# Side-chain swaps in a nanobody designed against SPT4

The target was transcription elongation factor SPT4 from Ustilaginomycotina.

Target sequence: MSSTNTAAKLRACLRCQYAQSAREFHSKGCPNCQNVLDMQGSQERVADCTTSNFDGLICMLQPEESWVAKWQRIEKRMVGLYAVKVVGHLPEGYE

Starting nanobody, numbered sequentially along the chain: QVQLVESGGGVVQPGRSLRLSCAASGFTFEYNNMGWYRQAPGKQRELVASIEANSDDTYYADSVKGRFTISRDNSKNTMYLQMNSLKPEDTAVYYCAKTMRRRGELVANVWGQGTQVTVSS

The two are predicted to dock like this:
């Protein structure tokens, strides 16, 4: 008897919407936001800065630039899997 | 454990070149911004050059613009600083740093031990 493999539970970054497992956020960080959110190695920051409450997934096949109004700068989003819509907000003090 | 190890410093005559290397370990190198800083005797540590994690976007201090080139090789977890047309005022300890943004400002949060560069005749 075979069992179905469970897909890794995905979480979305509350800042950039990048989707990967909590384990991956902890072990590697967020591809786009490590230099802001500093999730690598921190279970607390992963829990605070990501959510499982999202709808839709889109695969981004090439990097895209994004204007960040708060910092008045262009930031790039890496190729990968992204949530289309997330529910929740970053806690105050993370950016 | 996060480590940054600089190499390539030395004593050279004015007008010559040096290439510094920074070997990184213990973190996801390609996700992190990196920079070179230097500190001359009696002066504060200053940013020399920085390079962003996911682009070719670079920054150079005015005093080194056109002479120094920062680069990175993500496959080797290594950042470089090519220093051409060296001047006595470039004499300093050079530090590799892992940087991040805090409230929009660039902040170094991990430092290497430094490598001495001395430019003298």
């Amino acid at each position: 008897m075979s069992s179905t493999n469970t897909a890794a539970k995905l979480r979305a970054c509350l800042r950039c919407q990048y989707a990967q497992s909590a384990r991956e956020f902890h072990s590697k960080g967020c591809p786009n936001c490590q230099n802001v959110l500093d999730m690598q190695g921190s279970q607390e920051r992963v829990a605070d800065c990501t959510t499982s409450n999202f709808d839709g997934l889109i695969c981004m096949l090439q990097p895209e630039e994004s204007w960040v109004a708060k910092w008045q700068r262009i930031e790039k989003r890496m190729v990968g899997l992204y949530a289309v819509k997330v529910v929740g907000h970053l806690p105050e003090g993370y950016e | 454990q996060v480590q940054l190890v600089e190499s390539g410093g030395g004593v050279v005559q004015p007008g010559r070149s040096l290439r510094l290397s920074c070997a990184a370990s213990g973190f996801t190198f390609e996700y992190n911004n990196m920079g070179w800083y230097r500190q001359a005797p009696g002066k504060q540590r200053e940013l020399v050059a920085s390079i962003e994690a996911n682009s070719d976007d670079t920054y150079y201090a005015d005093s080194v613009k056109g002479r120094f080139t920062i680069s990175r090789d993500n496959s080797k977890n290594t950042m470089y600083l090519q220093m051409n047309s060296l001047k006595p005022e470039d004499t300093a300890v050079y530090y590799c740093a892992k940087t991040m943004r805090r409230r929009g400002e660039l902040v170094a949060n991990v430092w290497g031990q430094g490598t001495q560069v001395t430019v003298s005749s």

No binding was measured here; every structure and outcome is a prediction.

Variant 1. With Thr99 to Ser and Arg102 to Lys, both in the CDR3 loop, the binder ranked above the starting design in predicted binding. Position 99 only grazed target Asn35, before and after. Arg102 had no steady partner, while Lys102 just reached target Glu95, and binder Thr28 stopped resting against target Lys28. These small shifts did not explain the gain, and neither swap could be credited alone. Both were carried forward in the running best.

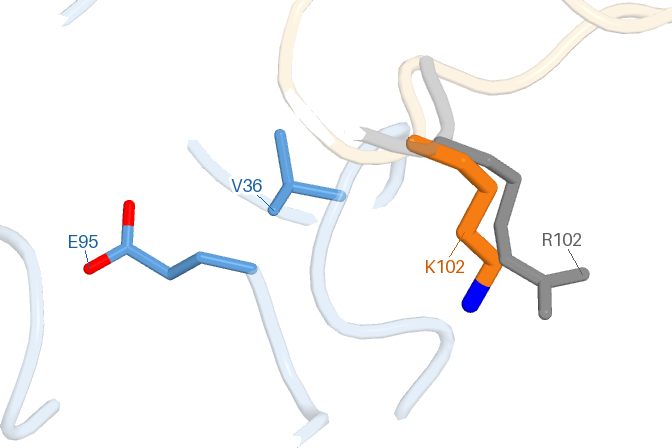
Arg102 to Lys, with the old side chain in gray, the new one in orange, and target Val36 and Glu95 in blue. The close-ups each come from a single predicted structure, whose polar contacts are dashed; the text follows the consensus of the predictions, so the two can differ.

Variant 2. The model suggested that Tyr31 to Asn, in CDR1, left affinity far lower than before. The tyrosine had lain across a target loop, touching Lys28, Gly29, Cys30, Pro31 and Gln34. With asparagine, the binder could not be placed reliably. An aromatic ring offers a broad face to proline and exposed backbone, which a short polar amide probably could not replace.

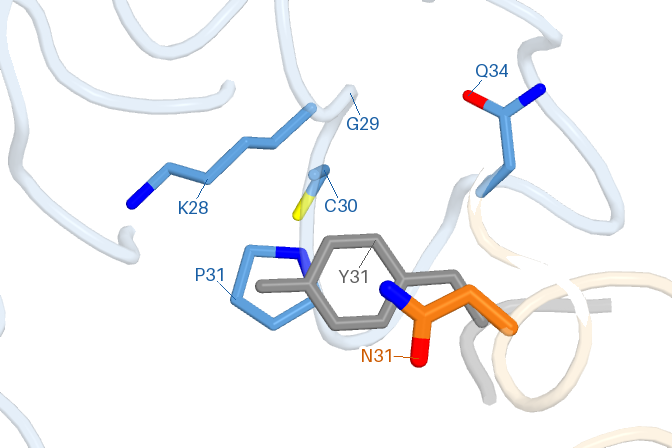
Tyr31 to Asn beside target Lys28, Gly29, Cys30, Pro31 and Gln34.

Variant 3. The takeaway for Tyr31 to Met with Ala53 to Tyr was that predicted binding deteriorated sharply. No trustworthy arrangement of the complex emerged. Methionine removed the flat ring from CDR1, while tyrosine added bulk in CDR2 where alanine had only brushed target Asn35. Either swap, or both, could have been responsible.

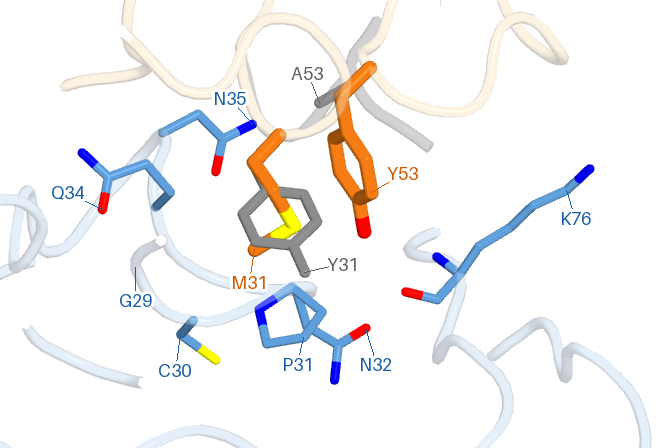
Tyr31 to Met and Ala53 to Tyr, laid onto the earlier design's pose near target Pro31, Gln34, Asn35 and Lys76.

Variant 4. Introduced together, Glu52 to Ala and Met100 to Ile were a setback for predicted binding. Glu52, in CDR2, had formed a salt bridge with target Arg73, whereas the short, uncharged alanine found no lasting partner. In CDR3, isoleucine kept methionine's contacts with target Asn35 and Asp38 but missed Val36. Binder Ser55 also parted from target Lys76, and binder Arg103 from target Trp71. The lost charge pair was a plausible cause, though this variant alone could not separate the swaps.

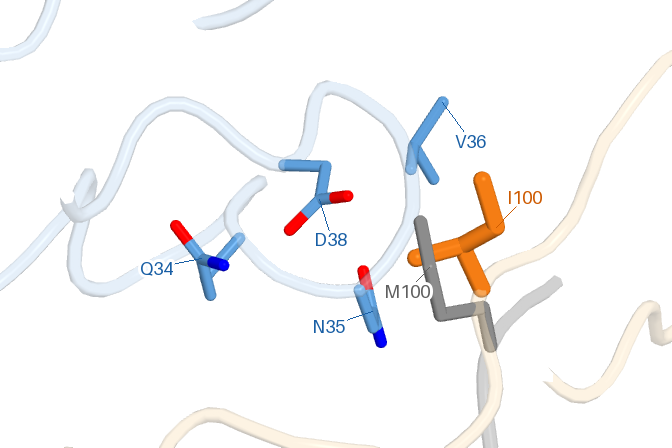
Met100 to Ile near target Gln34, Asn35, Val36 and Asp38.

Variant 5. After Met100 to Ile alone, computed affinity was about unchanged. Isoleucine again touched target Asn35 and Asp38 without Val36. Binder Ala53 settled against Asn35, while binder Lys98 gained a salt bridge and Asn109 a hydrogen bond to Asp38. The swap was not kept, but it served as a control: since isoleucine was tolerated, Glu52 to Ala probably caused the previous setback.

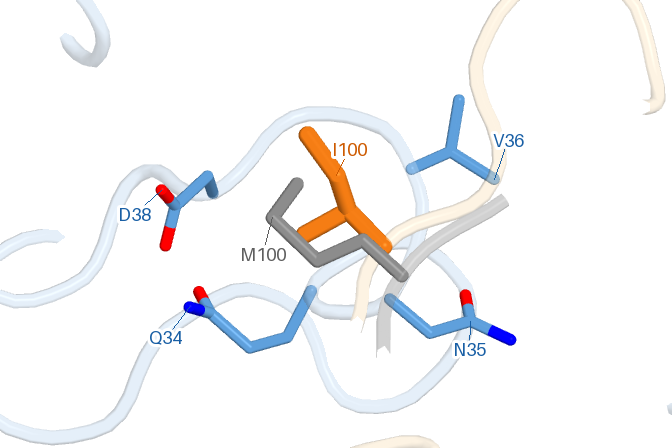
Met100 to Ile with target Gln34, Asn35, Val36 and Asp38.

Variant 6. With Gly104 to His in CDR3, the target was predicted to be engaged far worse than by the running best. Glycine had skimmed target Trp71 and Arg73. Histidine leaned against Trp71, but binder Arg103 lost both its own contact with that ring and a backbone hydrogen bond to target Glu95. Binder Ser55 also left target Lys76. The loop may have needed glycine's small size or backbone freedom to position its neighbors.

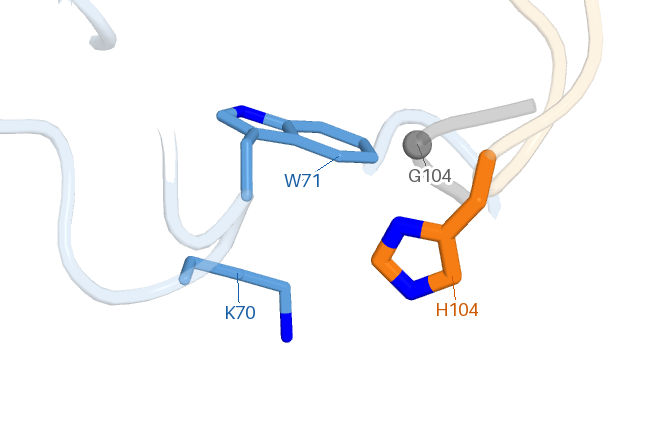
Gly104 to His beside target Lys70 and Trp71.

Variant 7. With Tyr31 to Thr and Gly104 to Val, the binder ranked far below the running best in predicted binding. Its position on the target was too uncertain for new contacts to be read. Threonine probably covered too little of the loop around target Pro31, and branched valine may have restricted CDR3 near target Trp71. Their separate costs remained unknown.

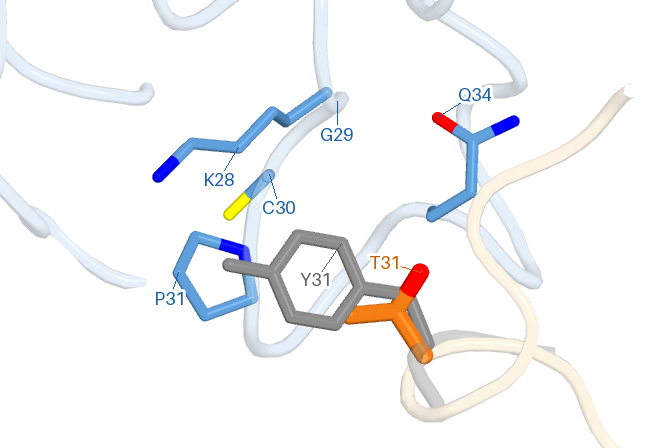
Tyr31 to Thr, overlaid on the earlier design's pose, with target Lys28 through Pro31 and Gln34.

Variant 8. The model suggested that Met100 to Leu left affinity higher than before. Like isoleucine, leucine sat against target Asn35 and Asp38, gave up Val36, and was accompanied by binder Ala53 meeting Asn35. This time, binder Lys102 also gained a hydrogen bond to the backbone of target Tyr94. Leucine branches farther from the backbone than isoleucine and may have seated CDR3 better, although its own contacts did not explain the difference. This variant became the running best.

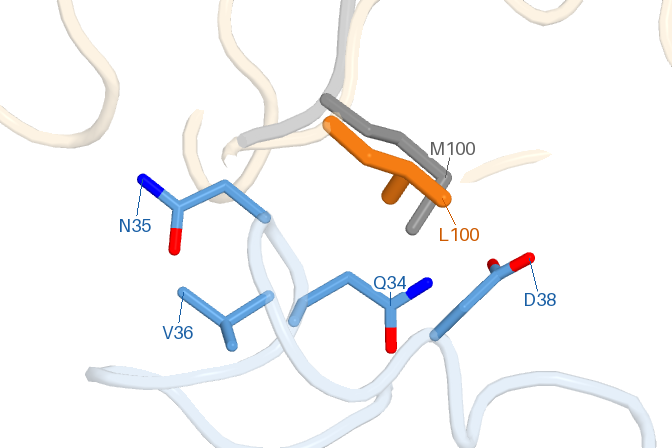
Met100 to Leu among target Gln34, Asn35, Val36 and Asp38.

Variant 9. For Leu100 to Gly, the takeaway was a steep fall in predicted binding. The side chain that had met target Asn35 and Asp38 was gone, and the binder found no convincing placement. Glycine removes packing surface and makes a loop more flexible, and either effect could have unsettled CDR3.

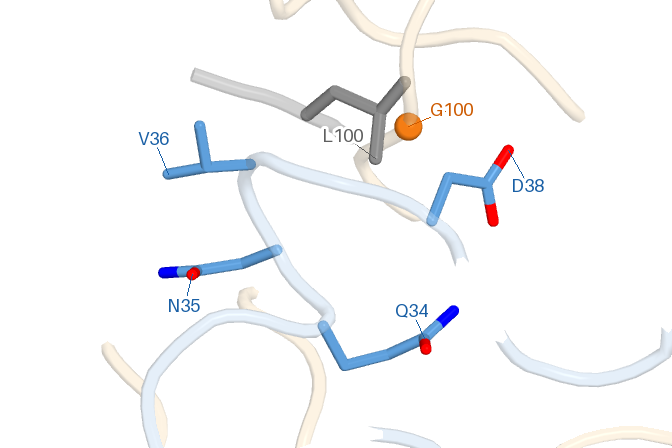
Leu100 to Gly, superimposed on the earlier design's pose, with target Gln34, Asn35, Val36 and Asp38.

Variant 10. Introduced into this binder, Leu100 to Tyr was a large setback for modelled binding. Tyrosine retained target Asn35 and Asp38, reached Val36 and hydrogen-bonded to Arg45. Binder Asn32 and Asn109 gained hydrogen bonds too. However, binder Asn54 lost its hold on target Pro31 and Met78, and binder Arg101 no longer lay against target Arg73. The bulky ring may have won local contacts by shifting the binder away from more valuable ones.

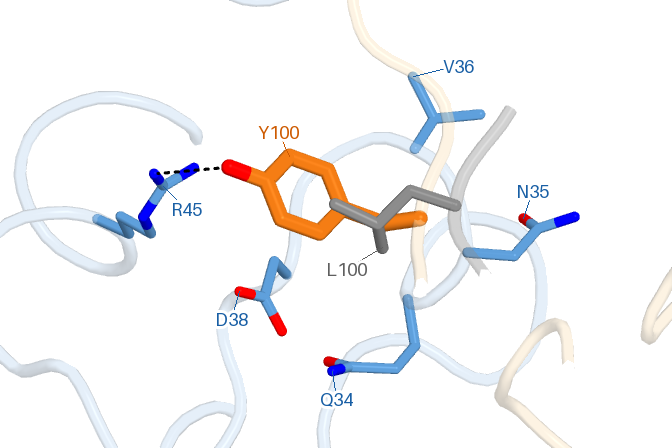
Leu100 to Tyr with target Asn35, Val36, Asp38 and Arg45.

Variant 11. Expected affinity after Leu100 to His was greatly reduced. Histidine stayed against target Asn35 but lost Asp38. Binder Tyr31 gained a backbone hydrogen bond with Asn35, while binder Lys102 let go of target Tyr94 and binder Arg103 of target Trp71. As with tyrosine, a rigid ring with polar atoms seemed to suit this site less well than leucine's aliphatic chain.

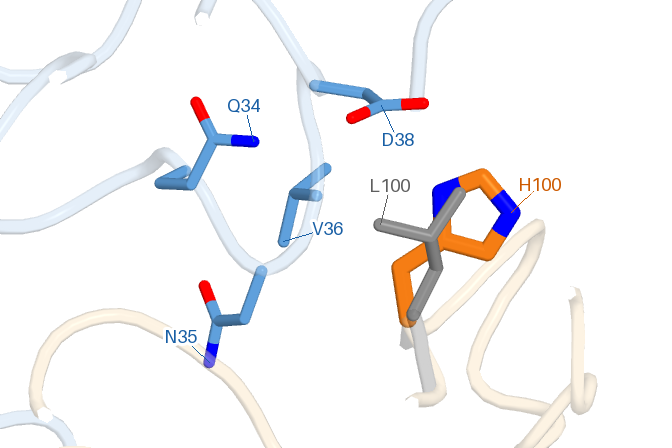
Leu100 to His near target Gln34, Asn35, Val36 and Asp38.

Variant 12. With Asn54 to Asp and Asn109 to Asp in place, the modelled binder engaged the target far worse than the running best did. In CDR2, Asn54 had hydrogen-bonded to the backbone of target Pro31 and rested on Met78; aspartate merely grazed target Lys76. In CDR3, Asp109 turned a faint contact with target Asp38 into a meeting of negative charges. Binder Glu52 also lost its salt bridge. Aspartate resembles asparagine in shape, but its charged side chain cannot donate a hydrogen bond, so both lost bonding and repulsion were plausible causes.

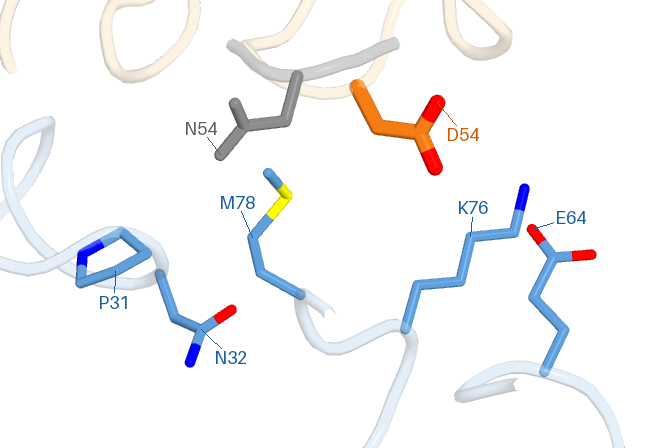
Asn54 to Asp with target Pro31, Asn32, Lys76 and Met78.

Variant 13. With Leu100 to Val and Arg103 to Met, the binder fell far below the running best in predicted binding. Valine still touched target Asn35 and Asp38. Met103 preserved the backbone hydrogen bond to target Glu95 but lost Trp71, whose aromatic face can favor arginine's flat, positive group. Binder Asn54 also came away from target Pro31 and Met78. The shorter valine and the missing arginine could each have contributed.

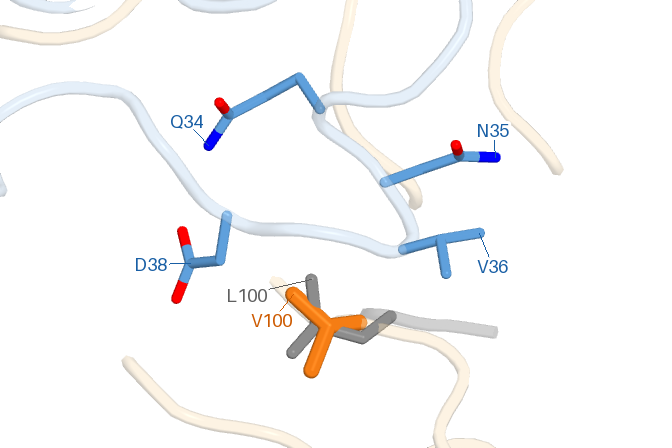
Leu100 to Val beside target Gln34, Asn35, Val36 and Asp38.

Variant 14. The model suggested that Glu52 to Ala with Lys102 to Arg left affinity lower than before. The salt bridge to target Arg73 disappeared again. Arg102 hydrogen-bonded to the target backbone at Val36 instead of Tyr94, bringing its positive charge near target Arg45, and binder Arg103 lost target Trp71 and Glu95. This fitted a useful role for Glu52, although the redirected arginine may have shared the blame.

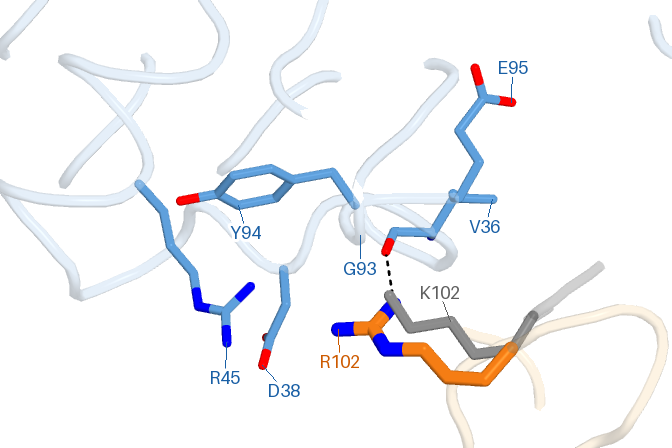
Lys102 to Arg with target Val36, Arg45, Tyr94 and Glu95.

Variant 15. The takeaway for Tyr31 to Leu was that computed binding deteriorated. Leucine held on to target Pro31 and Gln34 but no longer covered Lys28, Gly29 or Cys30. Binder Thr28 lost its hydrogen bond to target Lys28, and new bonds from binder Lys102 and Asn109 evidently did not compensate. The penalty was milder than with asparagine, suggesting that a hydrophobic side chain could do part of the ring's job.

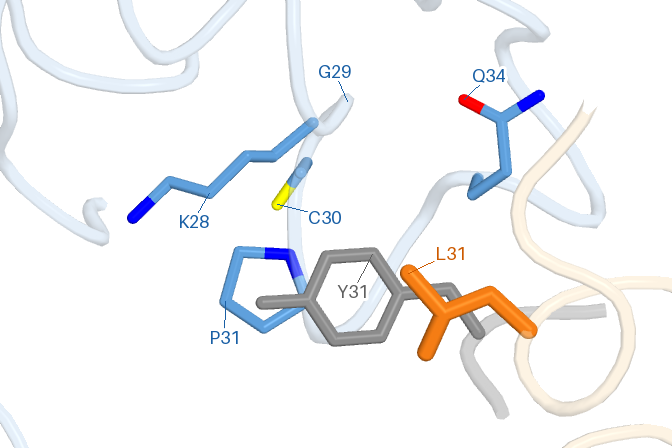
Tyr31 to Leu near target Lys28, Gly29, Cys30, Pro31 and Gln34.

Variant 16. Introduced into CDR3, Arg101 to Trp was a setback for predicted binding. Arginine had lain against target Arg73 despite their like charges. Tryptophan kept that contact and the backbone hydrogen bond to target Asn35, and added packing against Asn35 and Val36. Yet binder Glu52 lost its salt bridge, Ala53 its contact with Asn35, and Lys102 its bond to target Tyr94. Fitting in the large ring apparently cost more than relieving the repulsion gained.

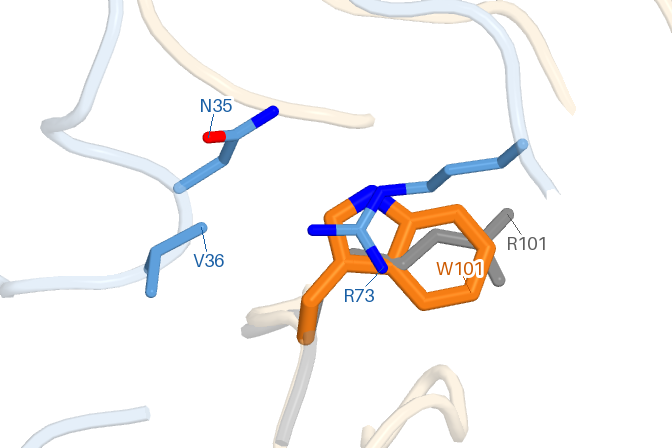
Arg101 to Trp beside target Asn35, Val36 and Arg73.

Variant 17. After Asp57 to Phe, in CDR2, predicted affinity was reduced. Neither side chain touched the target consistently, and no contacts changed elsewhere, so the interface offered no explanation.

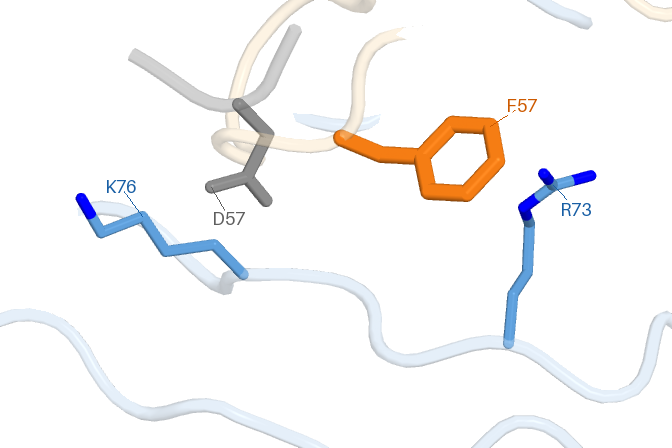
Asp57 to Phe with target Arg73 and Lys76.

Variant 18. With Phe27 to Ser in CDR1, the target was expected to be engaged far worse than by the running best. Serine sat against target Gln40, which phenylalanine had only brushed, and binder Asn32 gained hydrogen bonds to target Gln34 and Gln40. However, binder Thr28 lost its side-chain hydrogen bonds to target Lys28 and Gln40, and binder Asn33 its bond to target Asn35. Phenylalanine here often supports CDR1 from within, so its removal may have reshaped the loop.

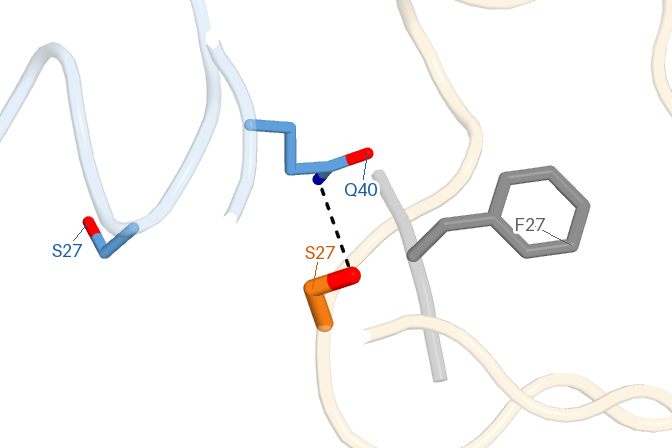
Phe27 to Ser near target Ser27 and Gln40.

The best design overall was variant 8, carrying Thr99 to Ser, Met100 to Leu and Arg102 to Lys. It ranked far above the starting nanobody in predicted binding, and its interface was modelled with moderate confidence.

Final sequence: QVQLVESGGGVVQPGRSLRLSCAASGFTFEYNNMGWYRQAPGKQRELVASIEANSDDTYYADSVKGRFTISRDNSKNTMYLQMNSLKPEDTAVYYCAKSLRKRGELVANVWGQGTQVTVSS

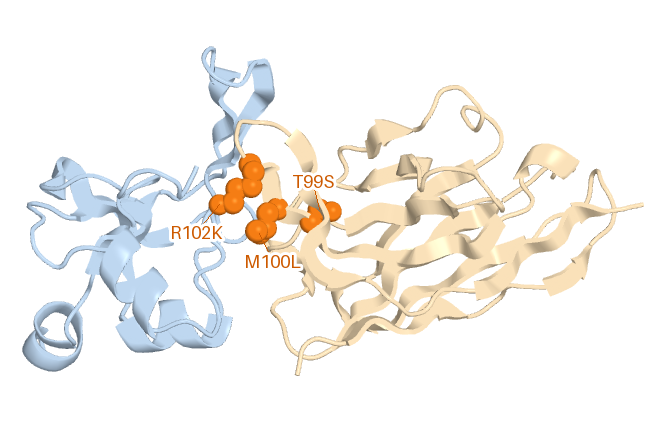
The whole final complex, with the target in pale blue, the binder in pale orange, and the side chains that differ from the start as orange spheres.

Against this target, the predictions favored a binder that covered the stretch from Lys28 to Gln40 with both CDR1 and CDR3. In CDR1, that meant the broad ring of Tyr31 over the loop around target Pro31, flanked by hydrogen-bonding Thr28 and Asn33 and probably supported by Phe27. At binder position 100, it meant a medium-sized, nonaromatic hydrophobic side chain against target Asn35 and Asp38, with leucine ahead of methionine and isoleucine.

Around this core, the favored design paired an acidic Glu52 with target Arg73 and a neutral Asn54 with target Pro31 and Met78. Its CDR3 placed Arg101 at target Asn35 and Arg73, Lys102 at the backbone of Tyr94, and Arg103 at Trp71 and Glu95, followed by a small, flexible Gly104. The evidence for binder positions 52, 54, 102 and 103 came from combined swaps and was less direct.

The predictions argued against shrinking binder Phe27 or Tyr31, putting glycine or a ring at 100, adding bulk at 101 or 104, replacing Asp57 with phenylalanine and, more tentatively, placing negative charge beside target Asp38. They favored preserving contacts across all three loops over adding new ones at a single position.